Engineer: The target is a polymerase nucleotidyl transferase domain-containing protein from Thermotogae: MNTLEDILSKLSGKLVELKEEYKVKTIGVFGSYARNSYTESSDVDILVDFEQTPDLFEFIRLKNNLASLLEKRVDLVTRNALRKDYEDRVLCEVKYIS

The starting nanobody, numbered sequentially along its chain, is: QVQLQESGGGLVQAGGSLTLSCAVSGLTSSIYAVGWFRQAPGKEREFVAAIIWIDGETYYTDSVKGRFTISRDNAKNTVFLQMNSLKPEDTAVYYCAAQILDYGFRPRYSEDYAYWGQGTQVTVSS

Structure prediction before any mutation:
């Protein structure tokens, strides 16, 4: 079972590629993994902001690469996609890589 | 900017099958996912199934797994919901919806879908 620490470690190992190839500005984990309420079937919720907004093909390619890296389904979410009714909760719980 | 039109609803006996279609038009390059939701009389709208537009990843609510299949025909910008082994509790108005990048992210939540069709009635008699 992957813990939040395992997920953050795997993402950190890809940080150079994320910044250089995908133009990622910030990346973090939120949702059930960040709240320590996940199960084996839980998706990994990842919040991302980009230096340059990717097209949909590039966005989905990144999502799939992260899912392969983590061996889990990934919900890849841009900062702008957050709806106001849950935005504050997500931003309060997110654990950024650093 | 995105328009969705459902078809294929109707009356069917329990145990039977129907195929719903969702024709997608307009600015289809902005679509991240297409989903099906349903609403029975007096109940809240609930998630049924969704498909990620480009890569074909699929999601289902538990009560339809193994019975319903969502798919996409790339050539016609059409999404299908194949419904097998229908039960009376599947009776509802079925809605097709589109999710775009930068407007919501949760494929299972109706609040995260920007564009909606008008719905098609499915009635399953016992």
């Amino acid at each position: 079972m992957n813990t939040l620490e395992d997920i953050l470690s795997k993402l950190s190992g890809k940080l150079v590629e994320l910044k250089e190839e995908y133009k990622v500005k910030t990346i973090g984990v939120f949702g059930s993994y960040a709240r320590n309420s996940y199960t084996e079937s839980s998706d990994v919720d990842i919040l991302v902001d980009f230096e340059q907004t990717p097209d949909l093909f590039e966005f989905i390619r990144l999502k799939n690469n992260l899912a392969s890296l983590l061996e889990k389904r990934v919900d890849l979410v841009t900062r702008n996609a957050l709806r106001k009714d849950y935005e504050d909760r997500v931003l309060c719980e997110v654990k950024y890589i650093s | 900017q995105v328009q969705l039109q459902e078809s294929g609803g109707g009356l069917v006996q329990a145990g039977g099958s129907l195929t719903l279609s969702c024709a997608v038009s307009g600015l289809t390059s902005s679509i991240y996912a297409v989903g099906w939701f349903r609403q029975a009389p007096g109940k809240e709208r609930e998630f049924v199934a969704a498909i990620i537009w480009i890569d074909g990843e699929t999601y289902y609510t538990d009560s339809v797994k193994g019975r319903f299949t969502i798919s996409r025909d790339n050539a016609k910008n059409t999404v299908f919901l194949q419904m097998n082994s229908l039960k009376p509790e599947d009776t509802a108005v079925y809605y097709c919806a589109a999710q775009i990048l930068d407007y919501g992210f949760r494929p299972r939540y109706s609040e995260d879908y920007a564009y909606w069709g008008q719905g098609t009635q499915v009635t399953v008699s016992s």

Analyst: All structures and binding effects here are predictions, so they could be mistaken.

Engineer: Is G104→Y, in the binder's CDR3, bad news for binding?

Analyst: Yes, predicted binding suffers. G104 makes a backbone-to-backbone hydrogen bond with the target's A81, and the tyrosine variant has no reliable pose. Glycine probably allows a close approach or a backbone bend that a bulky ring cannot.

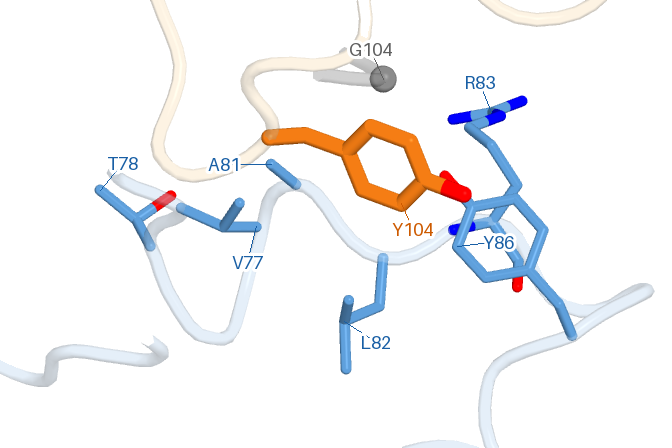
G104→Y overlaid on the earlier pose near target A81 and R83, with the old side chain gray, the new one orange and target residues blue. Dashes in these pictures mark polar contacts in a single prediction; a bond that most other predictions lack is treated as absent in the text.

Engineer: Which better describes the Y32→M variant in CDR1, a stronger binder or a weaker one?

Analyst: A weaker one, by prediction. Y32 rests against the target's helical F59 and I60, while methionine yields no dependable placement. Being hydrophobic may not be enough here, as a flexible chain lacks the ring's broad, rigid face.

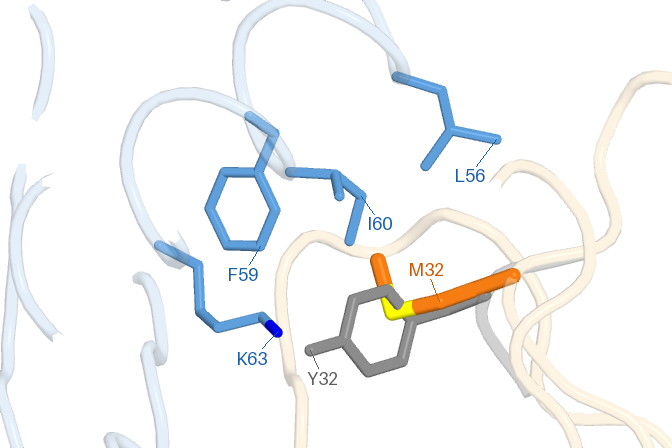
Y32→M beside target L56, F59 and I60.

Engineer: Is the Y103→D variant in CDR3 going to bind worse?

Analyst: Yes, it is predicted to. Y103 both hydrogen-bonds to the target's R83 and lies against it. Aspartate could in principle pair with arginine, but no convincing complex emerges, which suggests that charge cannot replace the ring's packing and reach.

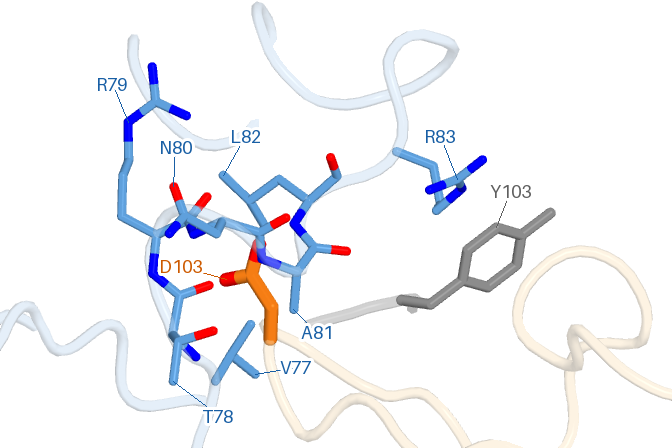
Y103→D overlaid on the earlier pose near target N80, A81 and R83.

Engineer: Does D112→E, also in CDR3, make the nanobody bind better?

Analyst: No, it is expected to bind worse. D112 hydrogen-bonds to the target's Y86 and nestles against it. Glutamate keeps the charge, yet its pose is uncertain, so the extra carbon may put the carboxylate out of position.

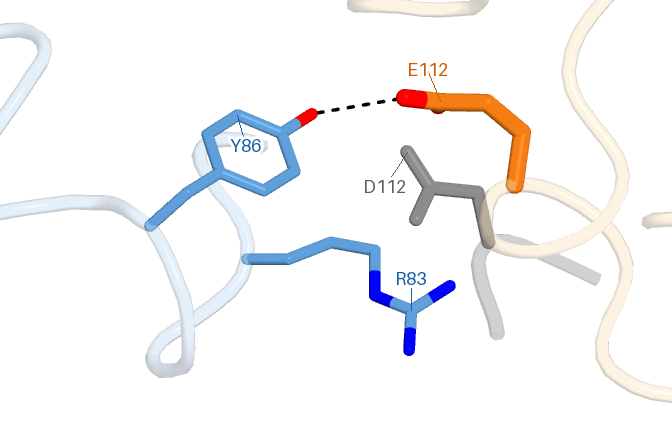
D112→E beside target R83 and Y86.

Engineer: Pick the word for binding with D112→K: stronger or weaker?

Analyst: Weaker, as modelled, again without a trustworthy pose. Lysine is longer and reverses the charge. Taken with glutamate, it suggests that the contact with the target's Y86 suits a short acidic side chain.

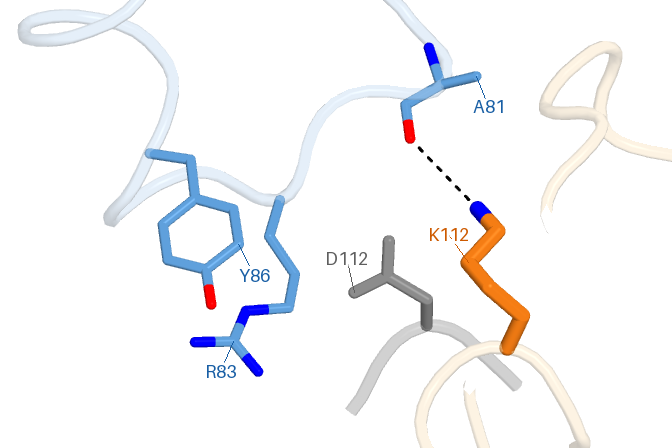
D112→K near target A81, R83 and Y86.

Engineer: Are S30→I in CDR1 plus L101→R and D102→F in CDR3 bad news together?

Analyst: Yes, predicted binding drops. Originally S30 only grazes the target's L56, L101 sits against its L56 and F59, and D102 hydrogen-bonds to its T78 and touches its N80. The variant finds no settled pose. A charge on a hydrophobic patch or a lost hydrogen bond could be responsible, but these mutations cannot be judged separately.

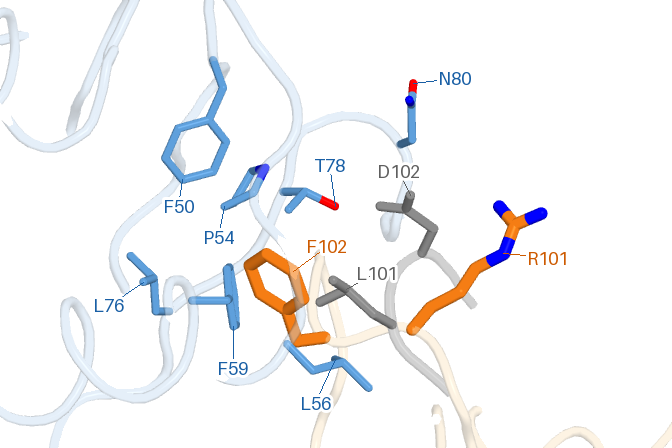
L101→R and D102→F overlaid on the earlier pose near target L56, F59, T78 and N80.

Engineer: With D55→T in CDR2 plus F105→L and R106→N in CDR3, is it a stronger binder or a weaker one?

Analyst: The prediction is a weaker one, with no clear placement. In the starting design, D55 hydrogen-bonds to the target's N64, F105 contacts its F30, V77, L82 and Y86, and R106 also leans on that Y86. Smaller side chains at 105 and 106 may leave this surface poorly covered, though no single mutation can be blamed.

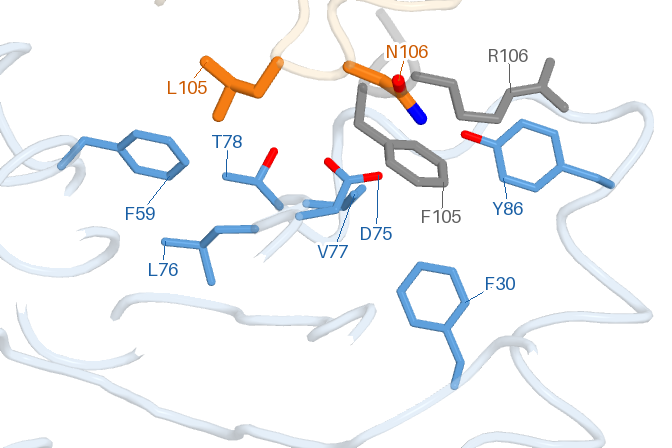
F105→L and R106→N near target F30, V77 and Y86.

Engineer: Is D55→S on its own going to bind worse?

Analyst: Yes, worse in the prediction, and its pose is unresolved. D55 touches the target's I60 as well as bonding to its N64. Serine can hydrogen-bond too, but it is shorter and uncharged, so it may not reach as well.

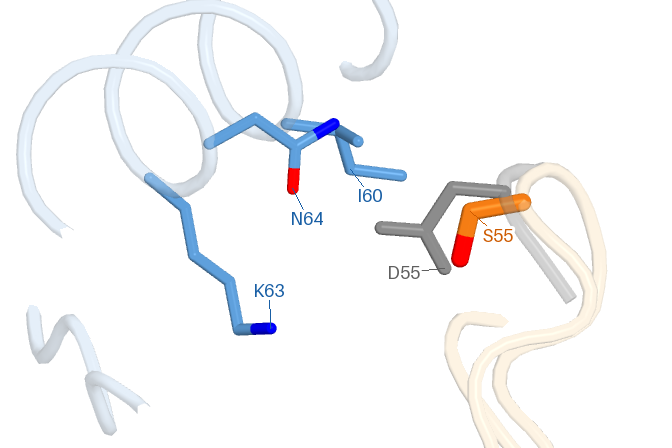
D55→S beside target I60, K63 and N64.

Engineer: Does E57→Y in CDR2 improve binding?

Analyst: No, computed binding falls. E57 forms salt bridges with the target's K63 and R73, and tyrosine gives no credible pose. This positively charged patch probably favors an acidic partner.

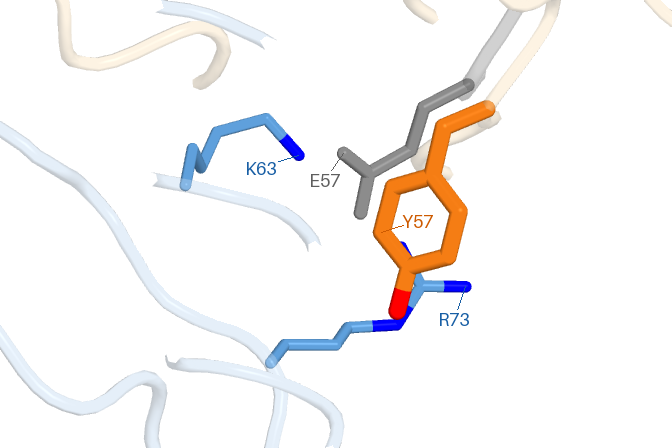
E57→Y beside target K63 and R73.

Engineer: Stronger or weaker for Y103→V?

Analyst: Predicted weaker, with no firm placement. Valine has neither tyrosine's hydrogen-bonding group nor its flat face for the target's R83. Since aspartate also falls short, the combination of ring and hydroxyl seems to matter.

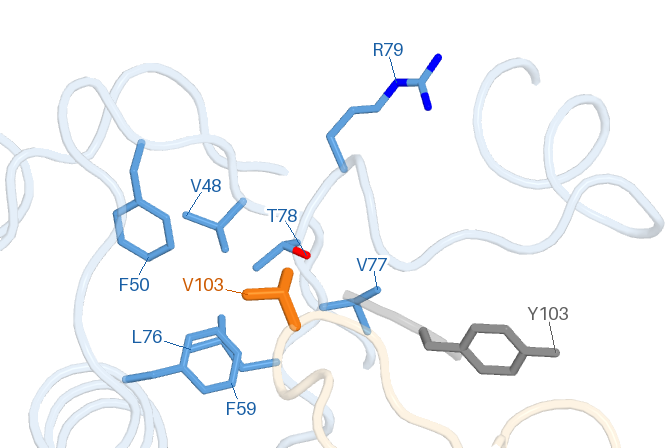
Y103→V overlaid on the earlier pose near target V77, T78 and R79.

Engineer: Is P107→I in CDR3 bad news for binding?

Analyst: No, good news: predicted binding rises, and this becomes the best design so far. Neither residue touches the target consistently, so the contacts don't explain the gain. Replacing proline frees the backbone and restores an amide hydrogen, which might help the loop settle.

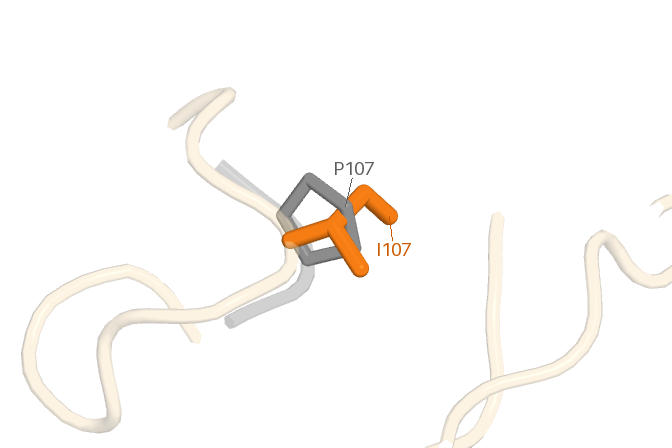
P107→I, with no target residue close enough to be drawn.

Engineer: Which describes L101→M on that background, stronger or weaker than the best design so far?

Analyst: Neither; it is predicted to bind equivalently. Methionine lies against the target's L56 and F59 just as leucine does, so this spot appears to accept either similarly sized hydrophobic chain. Leucine stays.

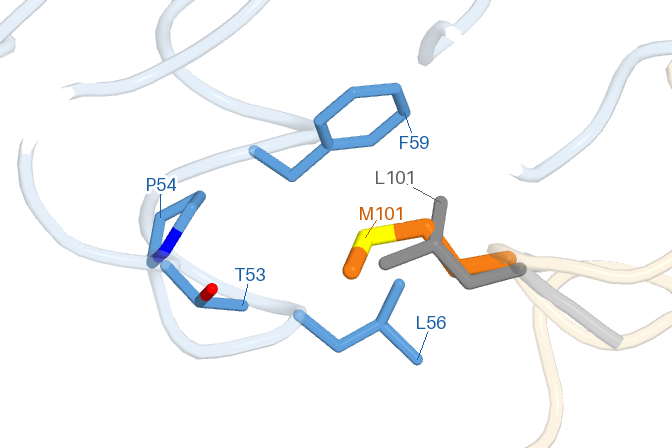
L101→M beside target L56 and F59.

Engineer: Is a variant with I31→L in CDR1, E57→D and F105→Y going to bind worse?

Analyst: No, it is expected to bind better, and all three mutations carry forward. L31 just brushes the target's L56, as isoleucine does. D57 keeps the salt bridge to the target's R73 but gives up packing against it and pairing with its K63. Y105 keeps the target's V77 and trades its F30, L82 and Y86 for F59 and A81. The acid and the aromatic ring both survive, but the gain belongs to the set as a whole.

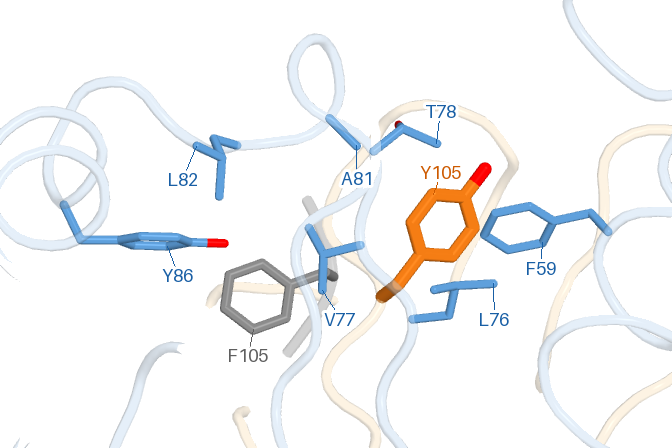
F105→Y among target F59, V77, A81 and Y86.

Engineer: Does D112→S make that design bind better?

Analyst: No, predicted binding is far worse. Serine loses the hydrogen bond and packing with the target's Y86. The binder's R106 also leaves that ring and pairs with the target's D45, while the binder's G104 loses its backbone bond to A81. Aspartate may therefore help hold much of CDR3 in place.

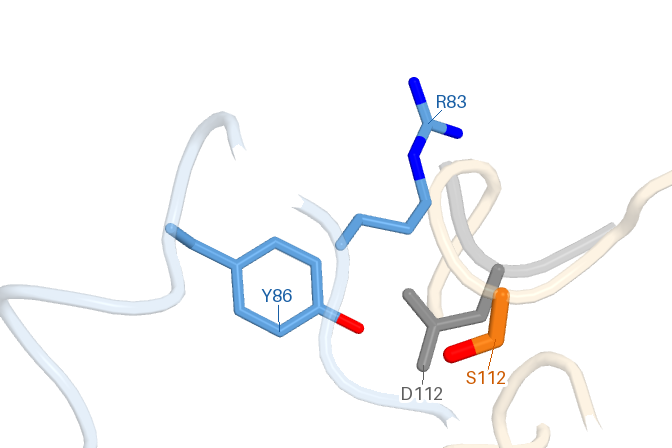
D112→S near target R83 and Y86.

Engineer: Pick one for R106→D: stronger or weaker?

Analyst: Much weaker, as computed. In the best design so far, R106 lies against the target's D75 and Y86. Aspartate instead sits near the target's D45, where the like charges probably repel. The binder's Y32 also loses contact with the target's F59, and its D112 loses the bond to Y86.

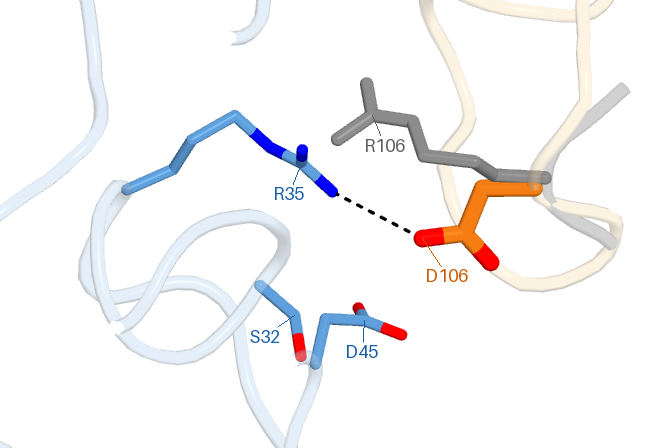
R106→D near target S32, R35 and D45, with the old binder overlaid on the new pose.

Engineer: Is combining Y32→N, Y59→N in CDR2 and E111→Y in CDR3 bad news?

Analyst: Yes, predicted binding suffers badly, and no reliable pose remains. Beforehand, Y32 covers the target's L56, F59 and I60, the binder's Y59 rests on its R73, and E111 has a backbone hydrogen bond with its R83. Losing both packing rings is a plausible cause, though the effects cannot be separated.

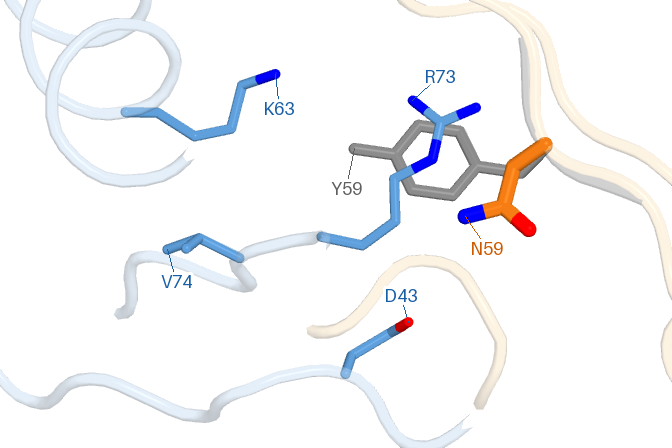
Y59→N overlaid on the earlier pose near target D43, R73 and V74.

Engineer: Is the Y59→W variant a stronger binder or a weaker one?

Analyst: A stronger one by prediction, and it becomes the best design so far. Tryptophan lies against the target's R73 as tyrosine does, and its larger ring may offer arginine a better surface. The gain comes even though the binder's R108 moves near that same positive charge.

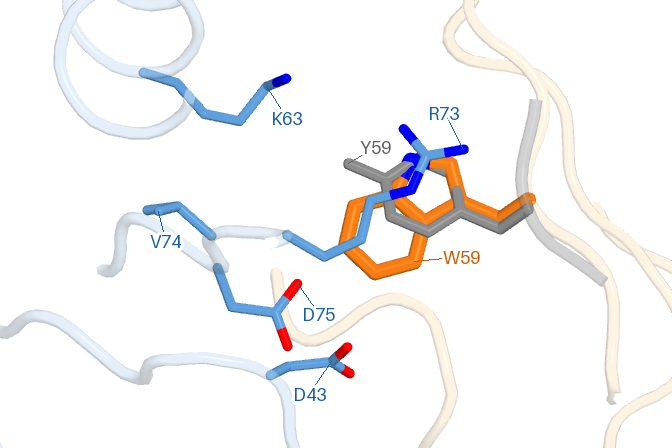
Y59→W near target K63, R73 and D75.

Engineer: Is I107→N going to bind worse?

Analyst: Yes, far worse in the model. By this stage I107 makes a backbone hydrogen bond to the target's D75, whereas asparagine holds no lasting contact. The binder's Y32 and L101 lose the target's L56, and Y105 loses its F59. New contacts, including the binder's D55 with the target's K63, don't compensate. Asparagine has a backbone amide too, so isoleucine's branched, hydrophobic side chain probably helps shape the loop.

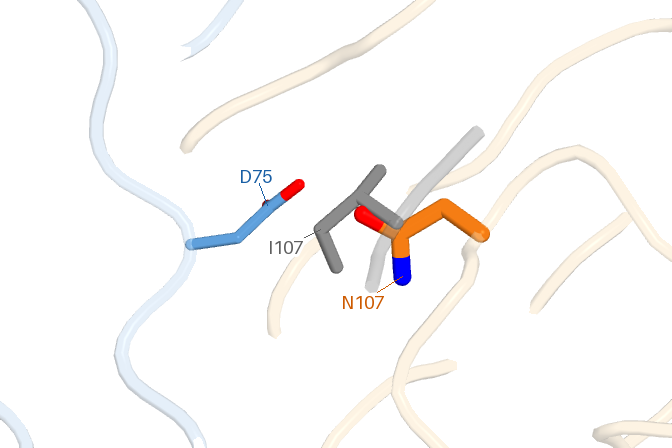
I107→N near target D75.

Engineer: Does R106→K improve binding?

Analyst: No, it is predicted to bind far worse. R106 now rests against the target's F30, D75 and Y86. Lysine replaces that packing with salt bridges to the target's D45 and D75, while the binder's Y105 shifts from the target's F59 and A81 to its F30. Positive charge alone seems insufficient, and arginine's flat guanidinium group may suit the aromatic neighbors better.

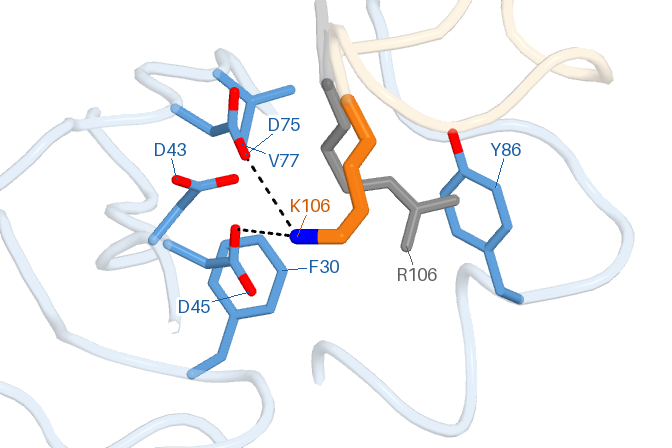
R106→K among target F30, D45, D75 and Y86.

Engineer: Which design comes out best overall?

Analyst: The one with I31→L, E57→D, Y59→W, F105→Y and P107→I. It has a confidently modelled interface and is predicted to bind far better than the start: QVQLQESGGGLVQAGGSLTLSCAVSGLTSSLYAVGWFRQAPGKEREFVAAIIWIDGDTWYTDSVKGRFTISRDNAKNTVFLQMNSLKPEDTAVYYCAAQILDYGYRIRYSEDYAYWGQGTQVTVSS

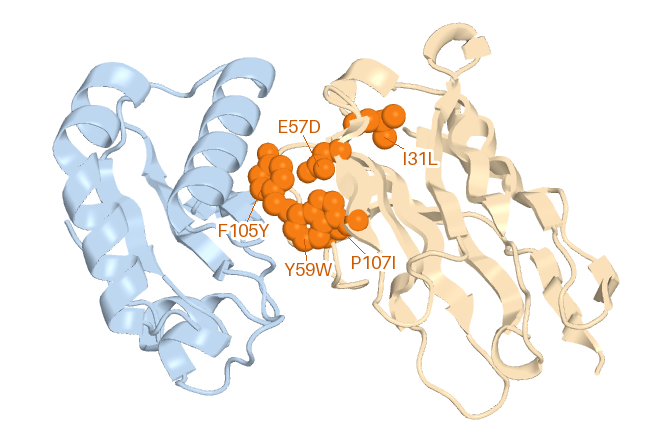
The final complex, with the target pale blue, the binder pale orange and side chains that differ from the start as orange spheres.

Engineer: So what does this target want from a binder?

Analyst: The predictions favor hydrophobic cover for the target's helical L56, F57, F59 and I60, supplied by the binder's Y32, I54, L101 and Y105, with methionine tolerated at 101. In CDR2, they favor aspartate at 55 for the target's N64, and an acid at 57 plus a large aromatic ring at 59 for its R73.

In CDR3, they favor tyrosine at 103 against the target's R83, glycine at 104 by its A81, and isoleucine at 107, whose backbone meets its D75. Around the target's Y86, they favor arginine at 106 and aspartate at 112.

They argue against bulk at 104, removing the rings at 32 or 103, neutralizing 55 or 57, and asparagine at 107. Even charge-preserving swaps at 106 and 112 are best avoided, since shape appears to matter there and new salt bridges need not repay lost packing.